Q: The target is eukaryotic translation initiation factor 5 from Marseillevirus, and the design is an 86-residue minibinder.

Target sequence: MYVTRATPKIVAIDLDCGEDPFYRYKTRQLKIIDNGNARTFFENIKDVSKDLNILPSFLPKFLAIELGTSSGFEKGRNLWYIAGSHSTNSIHEKLSVFIRGFVLCKTCGQPELSYEAKRGKVLMSCRGCGETTYQNEHEKFCKFMVKELR

Starting binder: NNNSEDRLSLAEIAEDDELATTFYRMMMAIKAAGKDPAILEEAVEAGQTSEELLESIGKKENLREFAIRLEELMRRAIERRARRQQ

Predicted complex (target, then binder):
């Protein structure tokens, strides 16, 4: 059976703003390659990470924590994965949690954040409004981010 | 004034990705400064300059930077439209 590859869908980063005619913050939709296997692979997570201005290791790790599993990178396929079989809907629900928590500015809602490790915590700075905020939630993931940002 | 050749409509701004993004960033910066972002829509429709807009919303550096960029992008778009019409 052949599966025809669909054209990559582009969606608003903040789905609540998708109807605003001036809202242009968009990302390619995260695509799952493999189902019913020991690992769930992400086809385009590098592209999605670039669109969201995050390191490519962040999403697999966050998703793994939220889904109670592990993440990794398989060198032979050049793909990031999480362990186990996971539905597209469950992954997108957790992606929405990540976007609200780490991509959208807490003050203005613009997806213009950058990250640095400071005082052992993640400091998020918004290029849109100029505000800075320490991330106080998702401690396990934030410890991972601190290590990666060093 | 009200001469459409001297300004862009909001619809024209929404059709250009860079213009739309710059316009949105300015609206959000105005909102973050505690002002109504509708001021920007009104200013564009009225053909206000960057300095006229900044008088009503405040002269913070980030607002000035966005206003100057938006004015430049709008000017270039108006010039492109005029060249097409010759």
């Amino acid at each position: 059976m052949y599966v025809t590859r669909a054209t990559p869908k582009i969606v608003a980063i903040d789905l609540d703003c998708g109807e605003d005619p001036f809202y242009r913050y968009k990302t390619r939709q995260l695509k799952i390659i493999d189902n019913g296997n020991a690992r769930t692979f992400f086809e385009n997570i590098k592209d999605v990470s670039k669109d969201l201005n995050i390191l490519p290791s962040f999403l697999p790790k966050f998703l793994a924590i939220e889904l109670g599993t592990s993440s990794g990178f398989e060198k032979g396929r050049n793909l990031w994965y999480i362990a186990g079989s996971h539905s597209t809907n469950s992954i997108h629900e957790k992606l929405s949690v990540f976007i609200r928590g780490f991509v959208l500015c807490k003050t203005c809602g613009q997806p213009e954040l950058s990250y640095e490790a400071k005082r052992g915590k993640v400091l998020m700075s918004c290029r849109g409004c100029g505000e800075t905020t320490y991330q106080n939630e998702h401690e396990k993931f934030c410890k991972f981010m601190v290590k990666e940002l060093r | 004034n009200n001469n459409s050749e001297d300004r862009l409509s909001l619809a024209e701004i929404a059709e250009d990705d860079e213009l739309a993004t710059t316009f949105y960033r300015m609206m959000m910066a105005i909102k973050a400064a505690g002002k109504d972002p509708a001021i920007l829509e009104e200013a564009v429709e009225a053909g206000q300059t960057s300095e006229e807009l900044l008088e009503s919303i405040g002269k913070k550096e980030n607002l000035r930077e966005f206003a100057i960029r938006l004015e430049e992008l709008m000017r270039r778009a108006i010039e492109r439209r005029a060249r097409r019409q010759q």

How does this binder sit on the target?

A: It has no reliably modelled position. All structures and binding outcomes here are computed predictions, not experimental measurements. Each step mutates the template, meaning the best binder so far, beginning with this one.

Q: What does E15A do in the binder's first helix?

A: Predicted binding is about the same. With glutamate or with the smaller, neutral alanine, the binder lacks a settled placement, so the starting design remains the template.

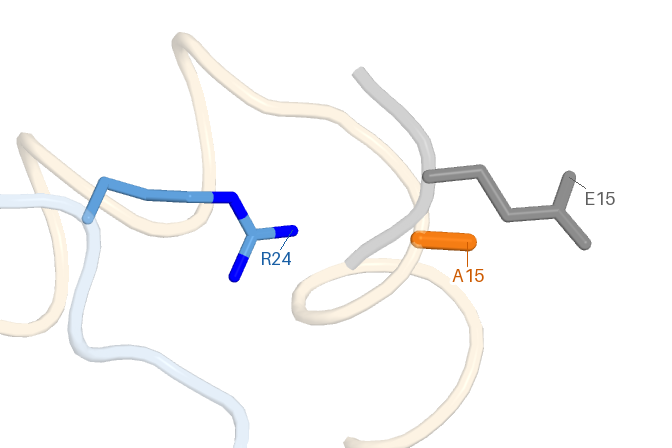
E15A near target Arg24, with the old side chain in gray, the new one in orange and the target residue in blue. Dashes in these pictures mark polar contacts in a single prediction; the text follows the consensus of the predictions, so the two can differ.

Q: And E5A, in a loop near the binder's N-terminus?

A: It is expected to make little difference. Removing this negative charge also leaves the binder's position unresolved, and the mutation is dropped.

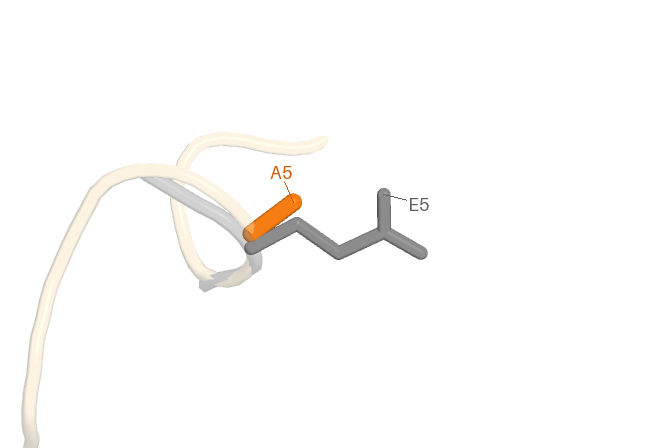
E5A, with no target residue near enough to draw.

Q: What about T21D, in the second helix?

A: This mutation is expected to help. The binder now takes a defined position, with its Asp21 forming a salt bridge to target Arg24. Threonine carries no charge, so the new pairing plausibly helps locate the helix. T21D enters the template.

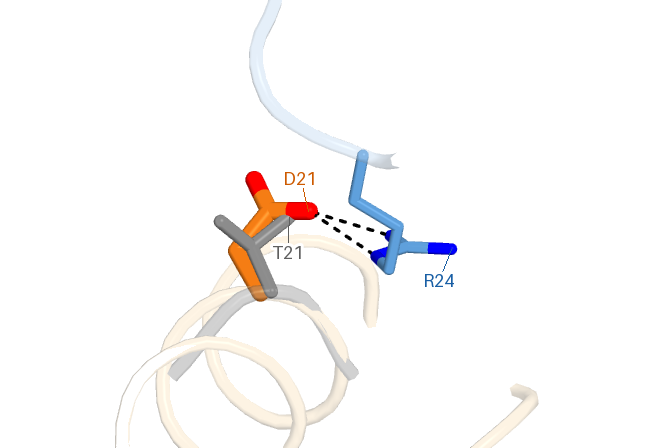
T21D beside target Arg24, with the old binder overlaid on the new pose.

Q: How does M28Q fare, further along that helix?

A: The variant is predicted to bind far more weakly. Binder Met28 hydrogen-bonds through its backbone to target Gln110, whereas with glutamine the binder cannot be placed reliably. Glutamine has the same backbone, so that contact alone doesn't explain the loss. Methionine stays.

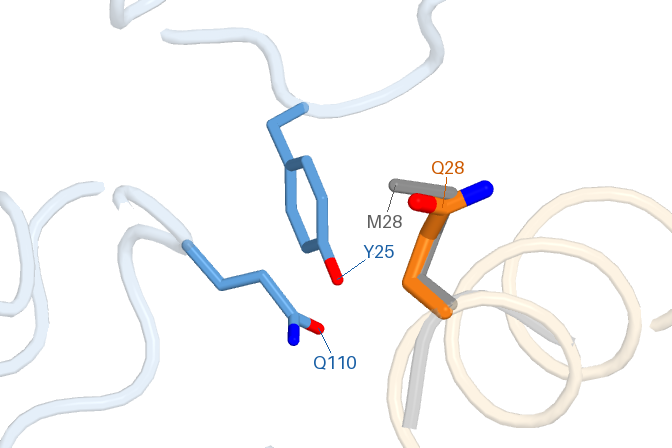
M28Q with target Tyr25 and Gln110.

Q: What happens with F66L, in the fifth helix?

A: The predicted effect is strongly negative. Binder Phe66 rests against target Glu112 and Arg127, and with leucine no dependable pose remains. The broad ring may cover those long side chains in a way leucine cannot.

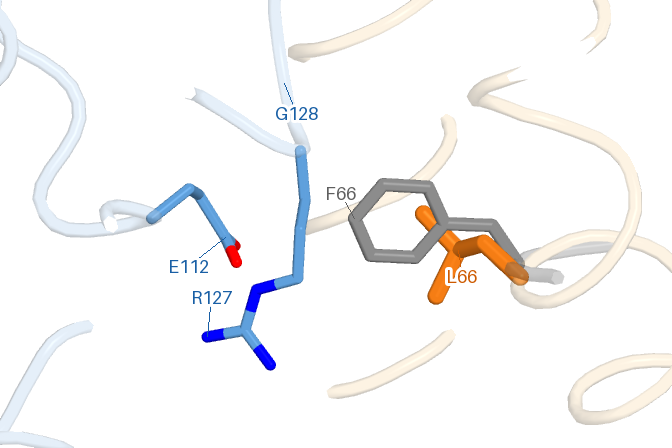
F66L with target Glu112, Arg127 and Gly128.

Q: Back in the second helix, what does Y24V do?

A: It is expected to reduce affinity sharply. Binder Tyr24 hydrogen-bonds to target Asp20 and lies against the target loop at Phe22, Tyr23, Arg24 and Tyr25. Valine has neither the hydroxyl nor the reach, which probably explains why the placement becomes uncertain.

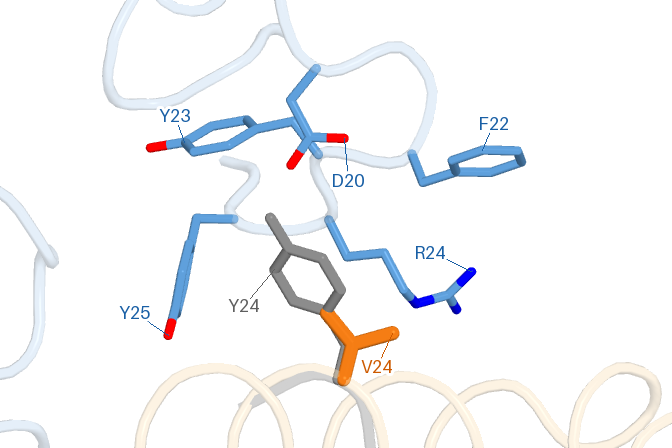
Y24V among target Asp20, Phe22, Tyr23, Arg24 and Tyr25.

Q: And M28K?

A: Lysine is expected to hurt badly. The defined pose, including binder Met28's backbone bond to target Gln110, is lost. Both polar replacements suggest that this template prefers a hydrophobic side chain here, though the contacts don't show why.

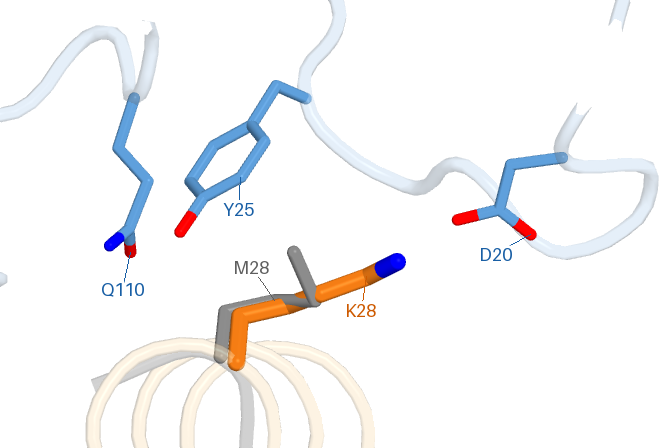
M28K with target Asp20, Tyr25 and Gln110.

Q: What comes of F66E?

A: Much weaker binding is predicted. Glutamate replaces the ring lying against target Glu112 and Arg127, and the binder loses its clear placement. Repulsion from Glu112 could contribute, but uncharged leucine also fares poorly, so losing the ring is the simpler inference.

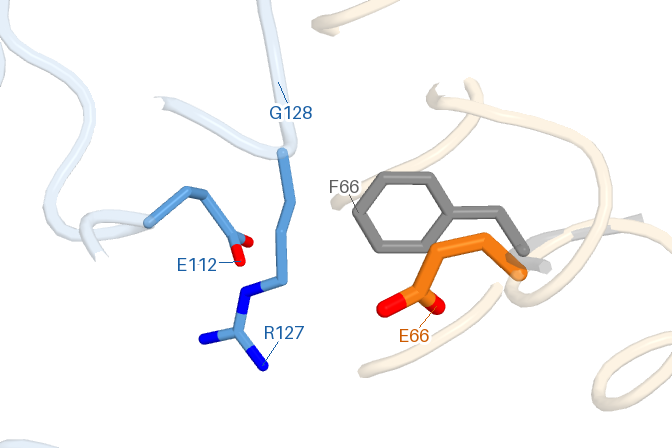
F66E with target Glu112, Arg127 and Gly128.

Q: How about Y24I?

A: It is expected to reduce affinity greatly. Isoleucine is larger than valine, yet it too leaves the pose uncertain. Hydrophobicity alone apparently cannot replace a flat ring against the target loop and a hydrogen bond to target Asp20. The template still carries only T21D.

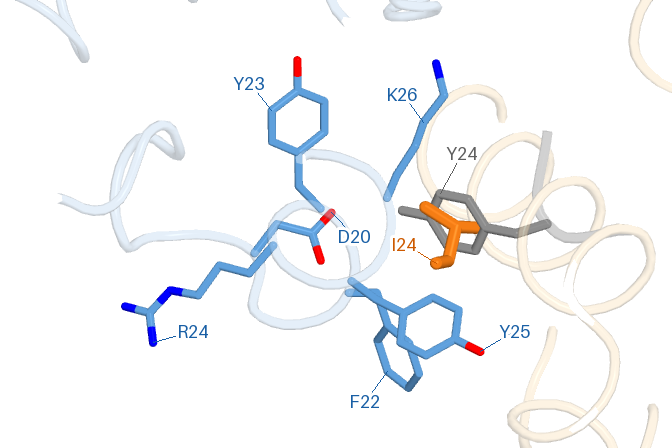
Y24I among target Asp20, Phe22, Tyr23, Arg24, Tyr25 and Lys26.

Q: What does M27R do, also in the second helix?

A: This variant is predicted to bind more tightly and becomes the template. Binder Met27 has no consistent partner, while the long, positive arginine forms a salt bridge with target Asp20.

The binder also shifts. In its first helix, Leu10 and Ile13 now meet target Phe22, and Ala14 meets target Pro21. In exchange, binder Asp21 loses its salt bridge to target Arg24, and binder Tyr24 loses both its hydrogen bond to target Asp20 and its contact with that arginine. The gain may therefore reflect new hydrophobic packing as well as the charge pair.

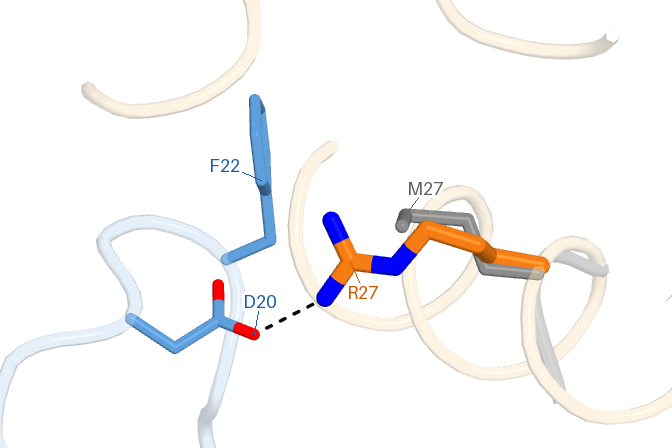
M27R near target Asp20 and Phe22, with the old binder overlaid on the new pose.

Q: And F23S, one helical turn earlier?

A: The predicted effect is large and negative. Binder Phe23 sits against target Phe22, and with serine the complex has no reliable arrangement. A small polar group is probably a poor substitute for contact between two aromatic rings.

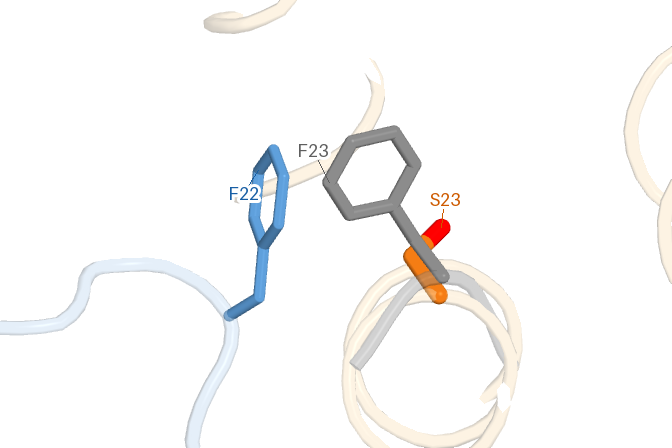
F23S beside target Phe22.

Q: What happens with D21H?

A: It is expected to enhance affinity greatly, and the template takes it up. Since the shift, binder Asp21 merely rests against target Arg24. Histidine keeps that contact and adds target Tyr25. Aspartate's charge seems to suit the earlier pose, while this one appears to favor a ring that can lie against both residues.

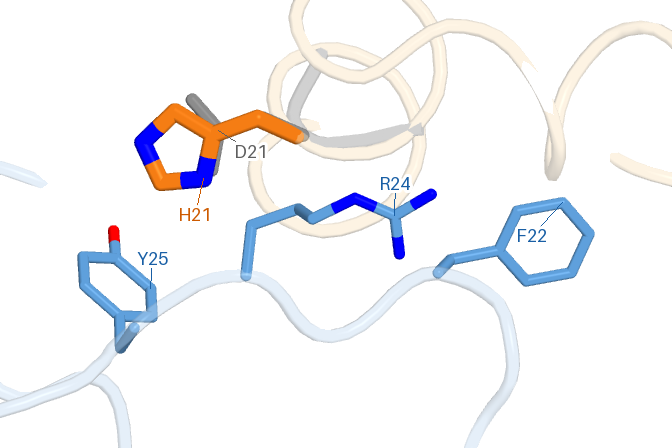
D21H with target Phe22, Arg24 and Tyr25.

Q: How does Y24E fare?

A: The variant is predicted to bind much more weakly. Even without its hydrogen bond, binder Tyr24 touches target Asp20, Phe22, Tyr23 and Tyr25, and glutamate leaves the binder without a settled position. An acid near Asp20 may be unwelcome, but together with valine and isoleucine, the result points to a need for the aromatic ring.

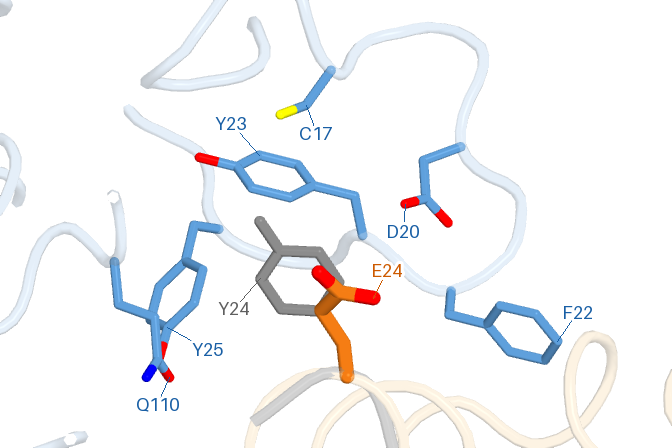
Y24E among target Cys17, Asp20, Phe22, Tyr23, Tyr25 and Gln110.

Q: What about Q48K, in a binder loop?

A: The predicted effect is neutral. Neither glutamine nor lysine makes lasting contact with the target, so the added charge seems to have nothing to act on. The template keeps Gln48.

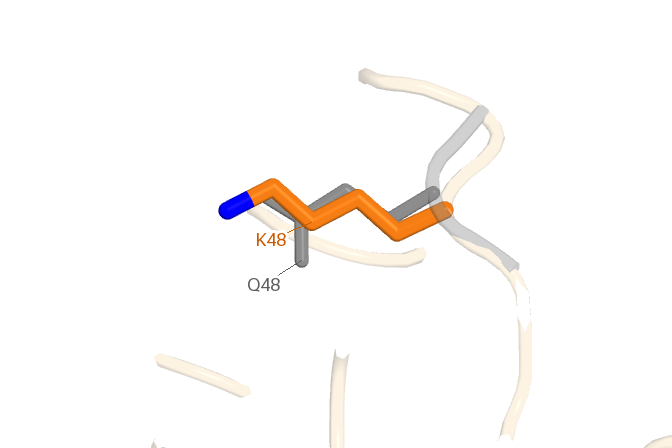
Q48K, with no target residue near enough to draw.

Q: What does F66L do on the current template?

A: This time, predicted binding hardly changes. Binder Phe66 now only grazes target Gly128, and leucine has no regular partner. Elsewhere, binder Asn62 gains a hydrogen bond to the backbone of target Cys129, while binder Arg25 loses its hydrogen bond and packing with target Tyr25. The ring presumably matters less now that it no longer lies on target Glu112 and Arg127. With no clear gain, Phe66 stays.

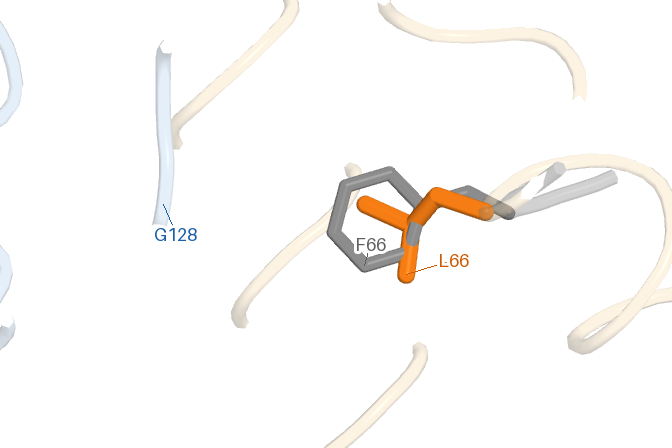
F66L near target Gly128.

Q: And F23D?

A: Aspartate is expected to hurt severely. It removes the binder ring that meets target Phe22, and the pose becomes unreliable. As with serine, a short polar side chain seems ill suited to that nonpolar surface.

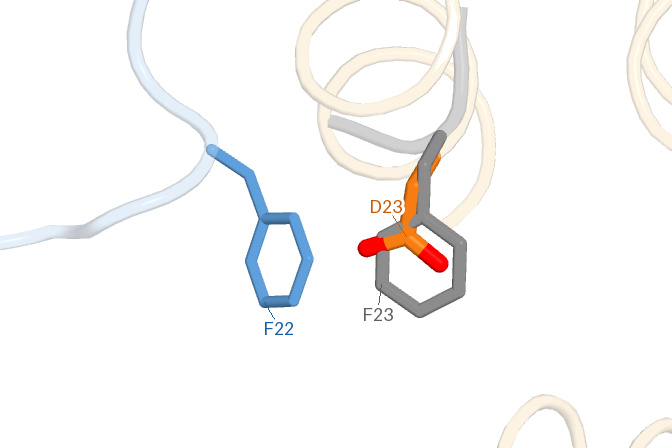
F23D beside target Phe22.

Q: What comes of A14F, in the first helix?

A: A large drop in affinity is predicted. Like alanine, phenylalanine touches target Pro21 and Phe22 and bonds through its backbone to target Arg24. However, binder Leu10 loses target Phe22, while binder Phe66 settles against target Gly128. The bulky ring may disturb the first helix's fit, although these modest changes don't fully explain so large a drop. Ala14 stays.

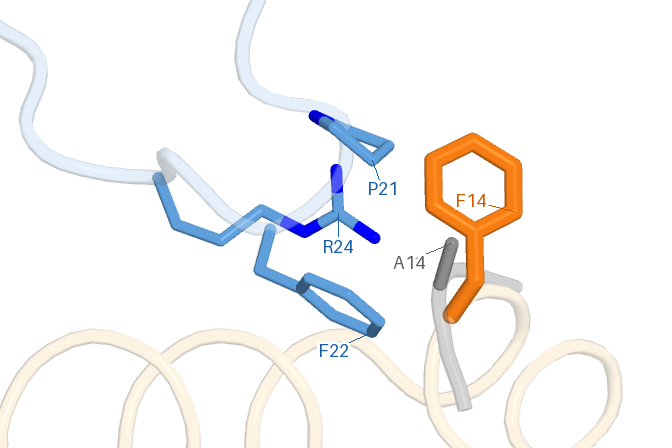
A14F with target Pro21, Phe22 and Arg24.

Q: How about H21E?

A: The predicted effect is strongly negative, so histidine remains. Glutamate still touches target Arg24, but it loses target Tyr25 and brings a negative charge close to target Glu112. Lost packing and repulsion probably both count. The earlier benefit of an acid here is relative to threonine, and belongs to a different pose.

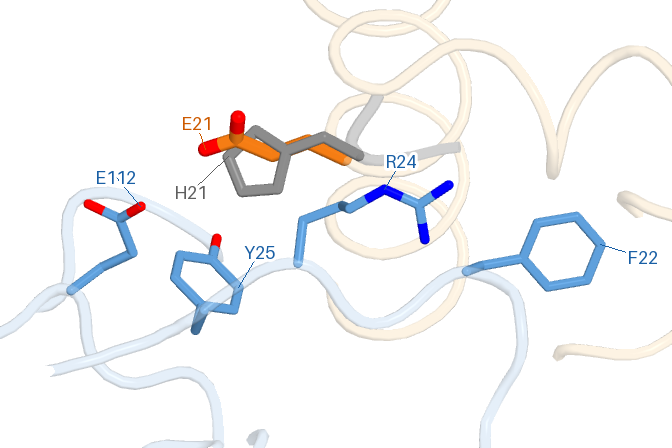
H21E with target Phe22, Arg24, Tyr25 and Glu112.

Q: What does M28Q do on the current template?

A: Here it is expected to enhance affinity, and it is kept. Binder Met28 now simply leans on target Gln110. Glutamine retains that contact, adds target Cys108 and hydrogen-bonds to that cysteine's backbone. Binder Arg25 also gains side-chain and backbone hydrogen bonds to target Gln110.

The same mutation is predicted to hurt badly before M27R and D21H. The shifted pose plausibly brings the amide within reach of a partner, though no step separates the parts those two mutations play in the reversal.

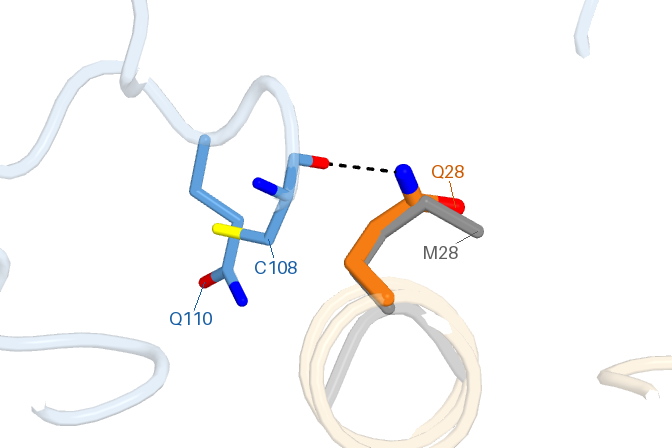
M28Q with target Cys108 and Gln110.

Q: Which design comes out best overall?

A: The one carrying T21H, M27R and M28Q, which is predicted to bind far more tightly than the start and has a confidently modelled interface.

Final binder: NNNSEDRLSLAEIAEDDELAHTFYRMRQAIKAAGKDPAILEEAVEAGQTSEELLESIGKKENLREFAIRLEELMRRAIERRARRQQ

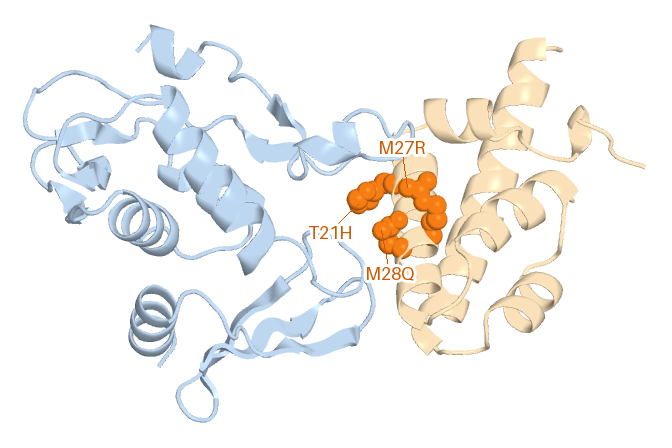
The whole final complex, with the target in pale blue, the binder in pale orange and side chains that differ from the start as orange spheres.

Q: So what does this target want from a binder?

A: The predictions favor a helix laid across two target loop regions, Asp20 to Tyr25 and Cys108 to Glu112, with a neighboring helix in support. Target Phe22 is the hydrophobic focus, surrounded by binder Leu10, Ile13, Ala14, Ala20, Phe23 and Tyr24. Within the binder, the steps favor aromatic rings at 23 and 24, a small side chain at 14, and histidine at 21 against target Arg24 and Tyr25.

Polar partners surround that patch. Binder Arg27 pairs with target Asp20, and in this pose binder Gln28 bonds to the backbone of target Cys108. Other modelled contacts are not probed by mutation: binder Asp17 pairs with target Arg24, binder Arg25 engages target Tyr25, Gln110 and Glu112, and binder Ala32 touches target Cys129.

The predictions disfavor short polar residues at binder position 23, branched aliphatic or acidic ones at 24, bulk at 14, and glutamate at 21 near target Glu112. Preferences at binder positions 28 and 66 vary with the template, so a mutation there is worth reconsidering when the pose changes.